Interviewer: The starting design is an 85-residue minibinder against a TetR family transcriptional regulator from Xanthomonadaceae.

Target: MAKQTRQRILDAALTMFNAQGEPNVTTNHIADELEISPGNLYYHFRNKDDIIEQLFARYEERMDIALAAPQGRLPGLEDIWLQLHLVFECIWDYRFLYRDLVEILSRNRRLRLRFARILKRADEQAHMVMRGLSQAGVMRASGTNWPRPRPTCW

Starting design: DNRKQIEAIYIILVFIVGPYLEIFARYTPVDPETLAELYKEFAERLKEHLDNSADKTPDELKEEFKKELENFFEKLKEAAKEAQQ

Predicted starting complex, target first:
Amino acid sequence: MAKQTRQRILDAALTMFNAQGEPNVTTNHIADELEISPGNLYYHFRNKDDIIEQLFARYEERMDIALAAPQGRLPGLEDIWLQLHLVFECIWDYRFLYRDLVEILSRNRRLRLRFARILKRADEQAHMVMRGLSQAGVMRASGTNWPRPRPTCW
Amino acid sequence: DNRKQIEAIYIILVFIVGPYLEIFARYTPVDPETLAELYKEFAERLKEHLDNSADKTPDELKEEFKKELENFFEKLKEAAKEAQQ
């Protein structure tokens, strides 16, 4: 029962943040939407930033899946499409984060470091995919002249 | 009105696709001007969908952005095939 209410709060918060923007939604708005008391919501989450941090954890897990390298094989062009598609779906479902990204990250150092890790992994995966495409003969002709990958190319 | 959030996604898609194309250009014989035109067309089509978004549900706009991303990818594949001849 407590576990179900906690998940209902997170789901409602995500929906409301995506629809209205995080700054425009209070914990009382979320409690009202769910028809629970503010005290009941406070039992589960001390404040709105606590809710945002849990939503970020969900986003992070999903993005890690979207960025995962193919297991036991080299990447191909269709892996690029699948990756772009999965990344888009994740960004869309958590679009409130991107709407107010600078403000959210400026007030939460832990989230800033975790987001930087995601960006770094995205850069690494893009270079890995391009190298795999070269090995498969899809990319530019001279295999002997492949440029060295640059982690800061993002 | 979700407009600010949708504008952020437009910016992120353009920002993600741009660096990806930069890396792609290093590994492909496709003329850089051709890649630049594909990128410009993609960004312009996304902005057009955003500018026409007032009467659209979030799900409708989502599907429009997905279709534009898919169209961009198909054009990129075709350009790579043509450049290999």

How does the binder sit?

Designer: The structures and outcomes here are a model's predictions, plausible but untested by experiment. Binder helix 1 runs from the target's R95 and R99, past I91 and F88, to M130. Helix 3 lays F65, L69 and F73 against the target's W81 and F88 region, while its lysines form salt bridges to the target's E78 and E89.

Interviewer: What does the substitution I23N do in helix 1?

Designer: It gives a predicted loss. Isoleucine rests against the target's A126, H127 and M130. Asparagine adds a hydrogen bond to H127 but leaves A126, probably a poor trade for nonpolar packing.

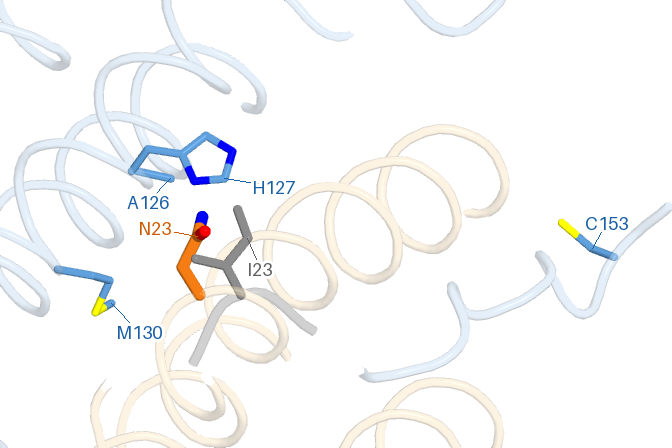
I23N, with the old side chain gray, the new one orange, and target residues A126, H127 and M130 blue. In every panel, a dashed line is a polar contact in that particular model; the text counts only contacts that most of the models share.

Interviewer: And K4Y, near the start of that helix?

Designer: Also a predicted loss. Tyrosine removes a positive charge beside the target's R99 and hydrogen bonds to the Q20 backbone. But the binder shifts, and its Q5 loses hydrogen bonds to the target backbone at F17 and N18, which may outweigh the relief.

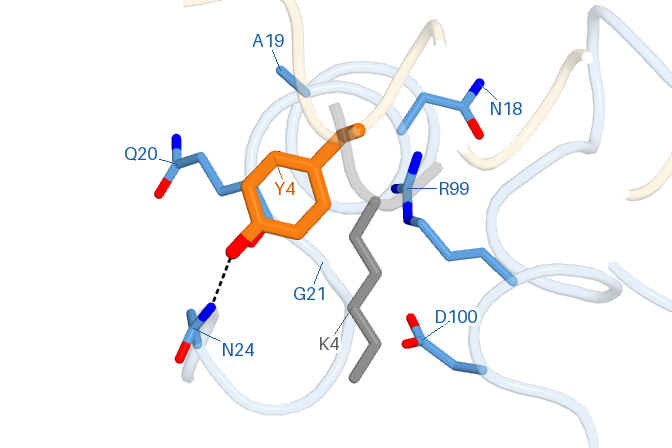
K4Y beside target residues Q20, G21 and R99.

Interviewer: What about F24Y with R26I?

Designer: The pair brings a predicted loss. Tyrosine keeps phenylalanine's contacts with the target's M130 and M139, while position 26, previously free, only grazes H127 and A141. The binder moves, but neither substitution can be singled out.

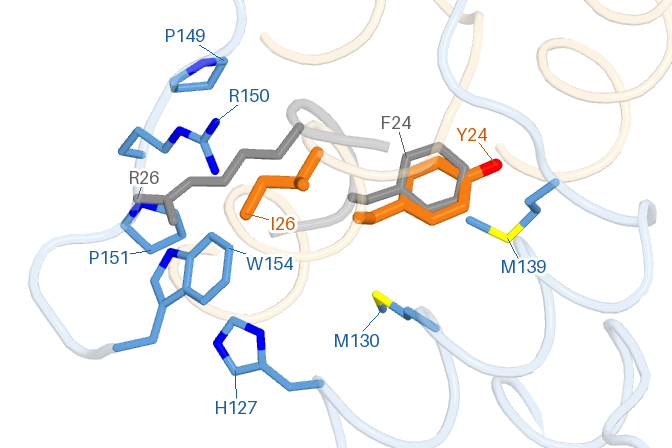
F24Y and R26I with target residues H127, M130 and M139.

Interviewer: How does P29S, in a loop, fare with L69E in helix 3?

Designer: The predicted loss is large. Binder P29 lay against the target's R140, and L69 among W81, L84 and F88; now the binder cannot be placed reliably. Burying a charge in that hydrophobic patch is a plausible cause, though the loop change may contribute.

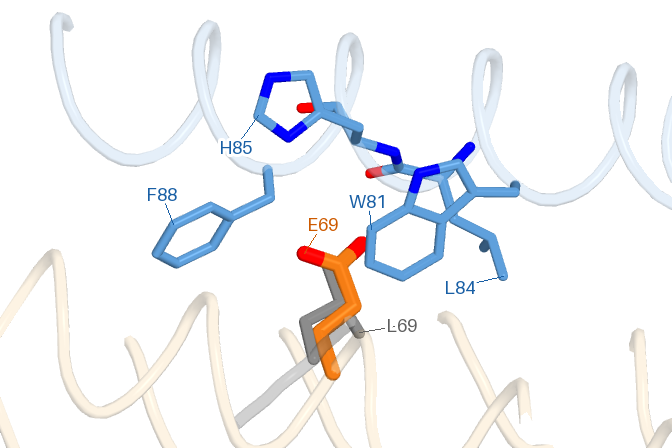
L69E among target residues W81, L84 and F88.

Interviewer: What happens with Y20I?

Designer: The prediction is essentially unchanged. Tyrosine reaches the target's I80, A126 and M130, whereas isoleucine settles on L84, so this site seems to accept different kinds of packing. The start remains the working design.

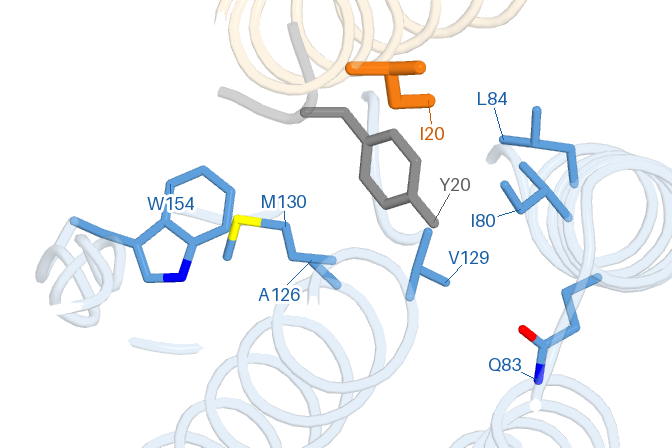
Y20I with target residues I80, L84, A126 and M130.

Interviewer: And Y27W together with F65P?

Designer: That variant suffers a large predicted loss. Tryptophan keeps the target's M130 and adds M139, and proline still meets F88, but the binder shifts. Proline lacks the backbone hydrogen bond donor a helix needs and may distort helix 3, although its effect is not isolated.

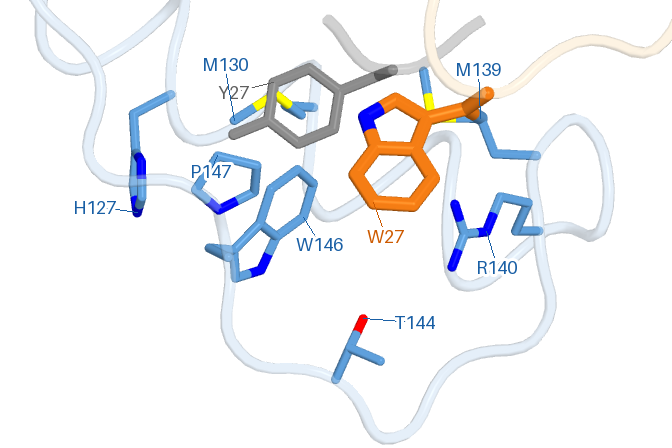
Y27W near target residues M130 and M139.

Interviewer: What about Q5R and Q84K, at opposite ends of the chain?

Designer: They produce a predicted loss. Arginine still hydrogen bonds to the target backbone, but brings positive charge close to R99. Lysine gives up glutamine's bond to the target's V138 backbone, and the binder repositions. Repulsion is one possible explanation.

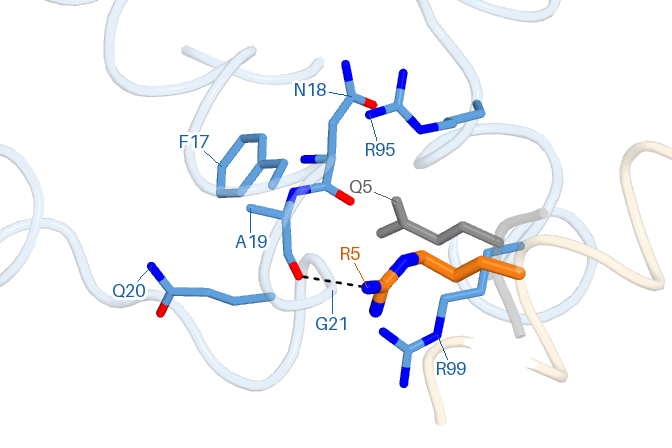
Q5R beside target residues N18, A19 and R99.

Interviewer: And Q84E alone?

Designer: It comes out about level and is not kept. The bond to the target's V138 disappears and glutamate only brushes W146, suggesting that this bond matters little.

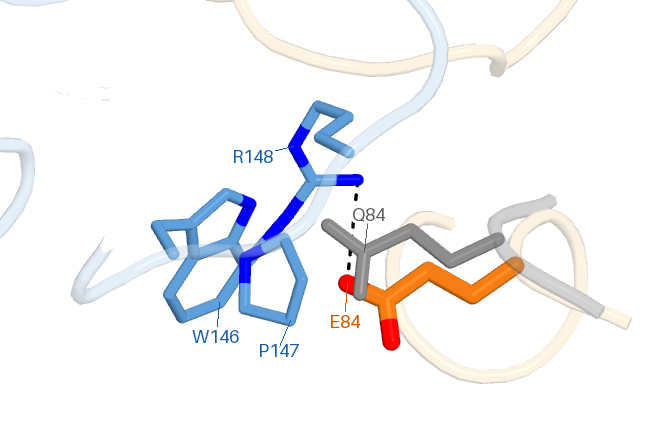
Q84E near target residue W146, with the old binder laid onto the new pose.

Interviewer: What do P29A and L69A do together?

Designer: They cause a large predicted loss, leaving no dependable binding arrangement. Alanine is probably too short to fill leucine's place among the target's W81, L84 and F88, so buried charge cannot explain both variants at this position. Both also remove the binder's P29, which leaves the blame unresolved.

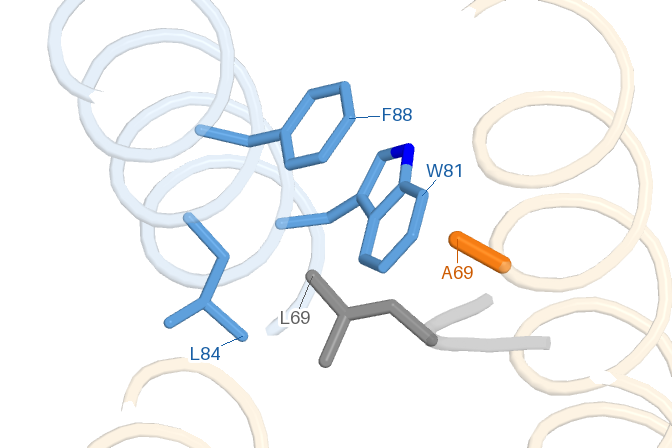
L69A among target residues W81, L84 and F88.

Interviewer: How about I12V with K77N?

Designer: A loss is predicted. Valine retains isoleucine's contacts with the target's I91 and Y98, but asparagine forfeits the salt bridge to E78. The binder's F73 also slips off the target's L77 and I80. Either the missing charge or the reduced bulk could be responsible.

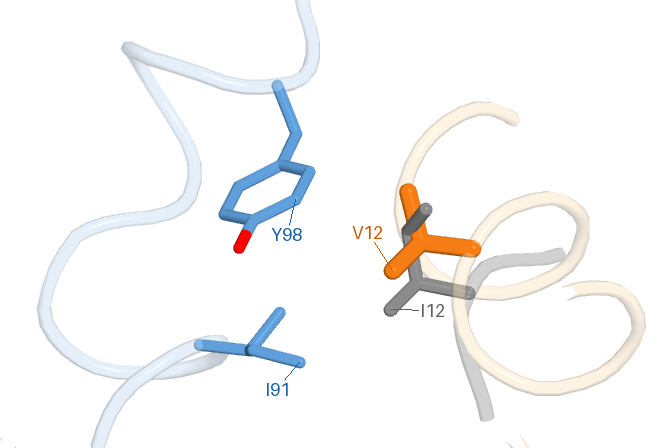
I12V against target residues I91 and Y98.

Interviewer: What follows from L13Q, midway along helix 1?

Designer: A large predicted loss. Leucine lies against the target's F88, whereas glutamine finds no lasting partner and the binder shifts. Since this substitution stands alone, it strongly suggests that F88 needs a nonpolar neighbour here.

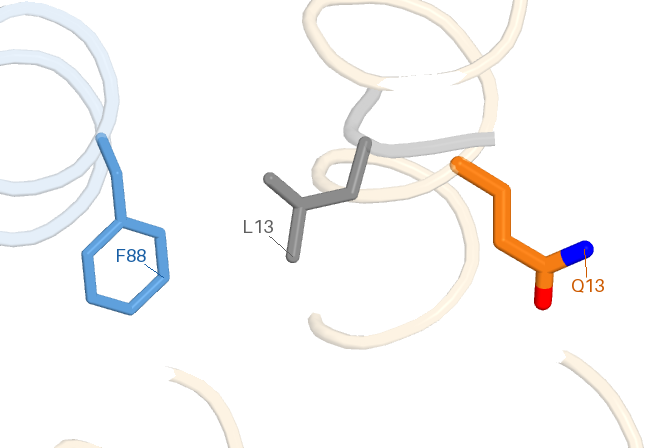
L13Q beside target residue F88.

Interviewer: And R26K?

Designer: It makes no appreciable difference, so the working design is still the start. Arginine has no stable contact, and lysine keeps the charge while merely skimming the target's H127 and W146.

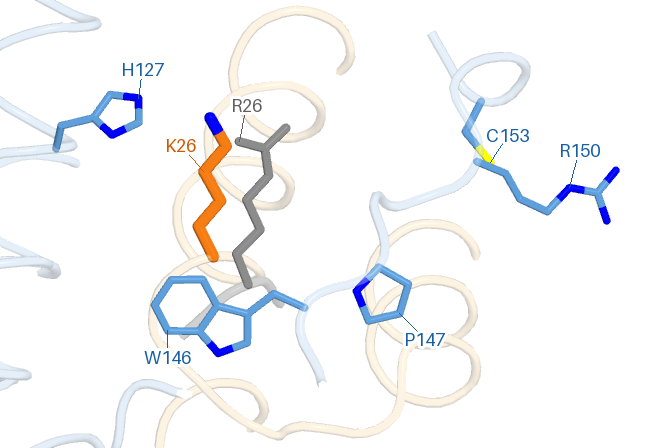
R26K near target residues H127 and W146.

Interviewer: What does I6Y do?

Designer: It yields a predicted gain and enters the working design. Isoleucine hardly reaches the target's W92, while tyrosine packs against it, plausibly because a broad aromatic ring suits tryptophan. The binder also adjusts, with its K4 forming a salt bridge to the target's D100 and its Q5 hydrogen bonding to R95.

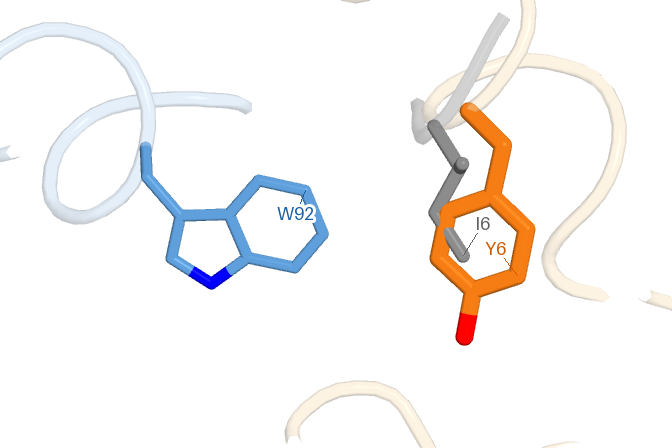
I6Y beside target residue W92.

Interviewer: On that background, what about I9V with A80N?

Designer: Together they give a predicted gain, and both are carried forward. Valine keeps the target's W92 and R95 and picks up I91. Asparagine lightly touches the target's L77 and V138, where alanine had no steady partner. Yet the new bonds from binder K4 and Q5 vanish, so the contacts do not clearly explain the result.

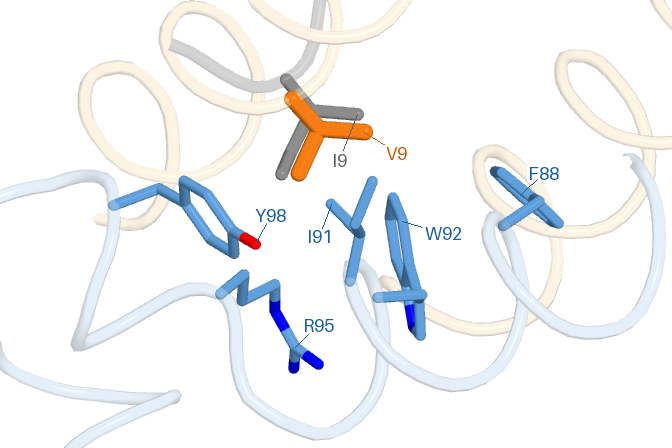
I9V with target residues I91, W92 and R95.

Interviewer: How does K4W fare alongside R26K?

Designer: This variant shows a predicted loss. Tryptophan stays against the target's R99 without lysine's repulsion, but binder Q5 loses its contact there, and position 26 loses its faint ones. R26K was neutral earlier, which points tentatively to the bulky tryptophan.

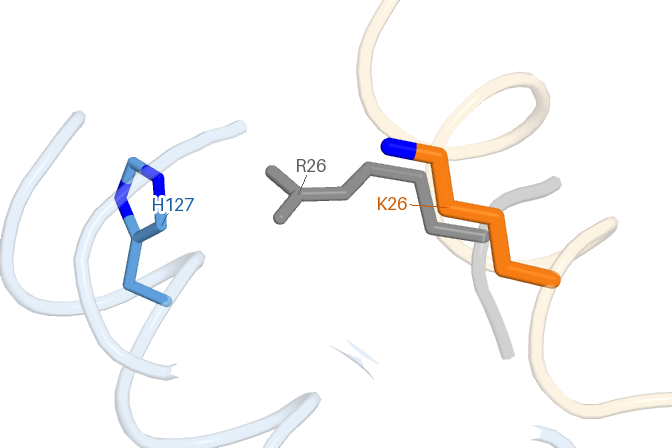
R26K near target residue H127.

Interviewer: And Y6I combined with F24I?

Designer: The result is a predicted loss, despite new hydrogen bonds at the binder's N terminus. Position 6 still meets the target's W92, but position 24 keeps only M130, dropping I80 and M139. Removing either aromatic ring could account for it.

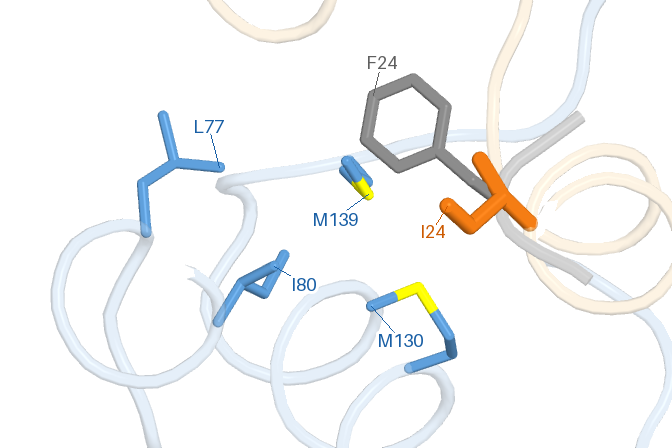
F24I with target residues I80, M130 and M139.

Interviewer: What about Q5E with E82D?

Designer: The prediction holds steady, and neither is kept. Glutamate forms a salt bridge with the target's R99, and the backbone hydrogen bond moves from N18 to G21. Binder position 82 stays out of contact. The bridge may only repay the cost of drawing charges out of water.

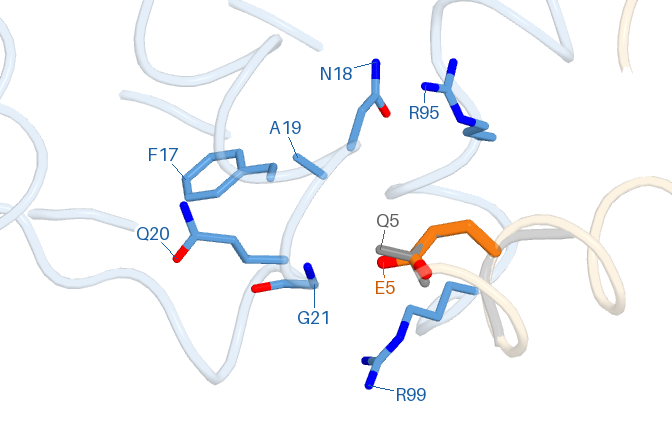
Q5E beside target residues N18, G21, R95 and R99.

Interviewer: And E70K, in helix 3?

Designer: That is a predicted gain, and it joins the working design. Both side chains lie against the target's W81, so the contacts alone do not explain it. A positive charge may better suit the tryptophan ring and the target's nearby E78.

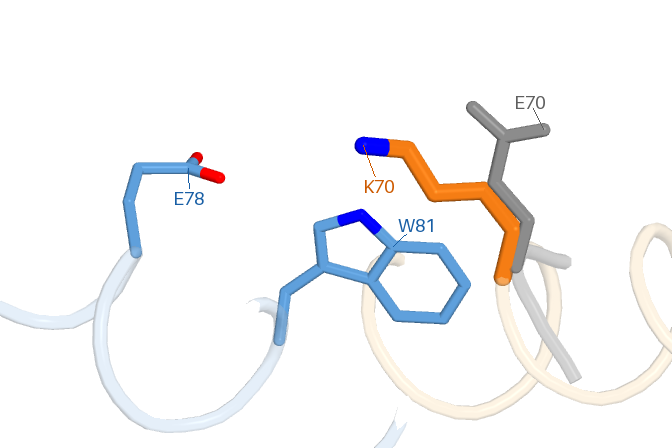
E70K with target residues E78 and W81.

Interviewer: Which design comes out best overall?

Designer: The one carrying I6Y, I9V, E70K and A80N, a large predicted gain over the start with a confidently modelled interface.

Final design: DNRKQYEAVYIILVFIVGPYLEIFARYTPVDPETLAELYKEFAERLKEHLDNSADKTPDELKEEFKKELKNFFEKLKEANKEAQQ

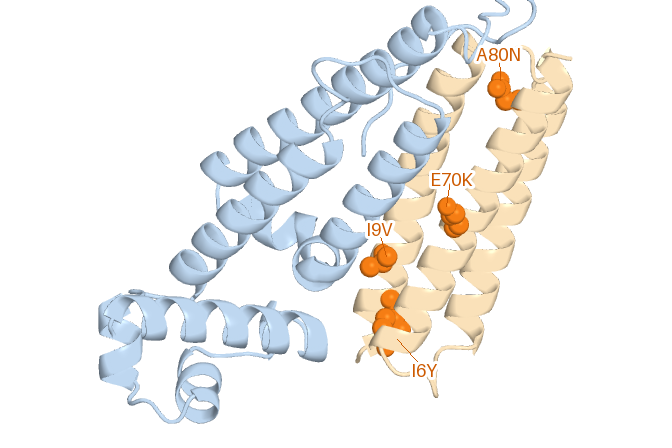
The final complex, with the target pale blue, the binder pale orange and the side chains that differ from the start as orange spheres.

Interviewer: So what does this target want from a binder?

Designer: The predictions favor a hydrophobic face covering the target's W81, F88 and W92. The clearest evidence is for leucine at binder position 13 against F88 and tyrosine at 6 against W92. Paired substitutions suggest keeping the binder's F24, P29, F65 and L69, and support valine at 9 together with asparagine at 80. Position 23 does better with isoleucine than asparagine, while 20 accepts tyrosine or isoleucine.

Along helix 3, the predictions favor lysine at 70, and the best design retains lysines at 62, 66 and 77 opposite the target's E89 and E78. They disfavor polar replacements in the hydrophobic face and, less certainly, proline within helix 3, or aromatics at 4 and arginine at 5 beside the target's R99. An extra hydrogen bond or salt bridge does not by itself ensure a predicted gain, so preserving the packing comes first.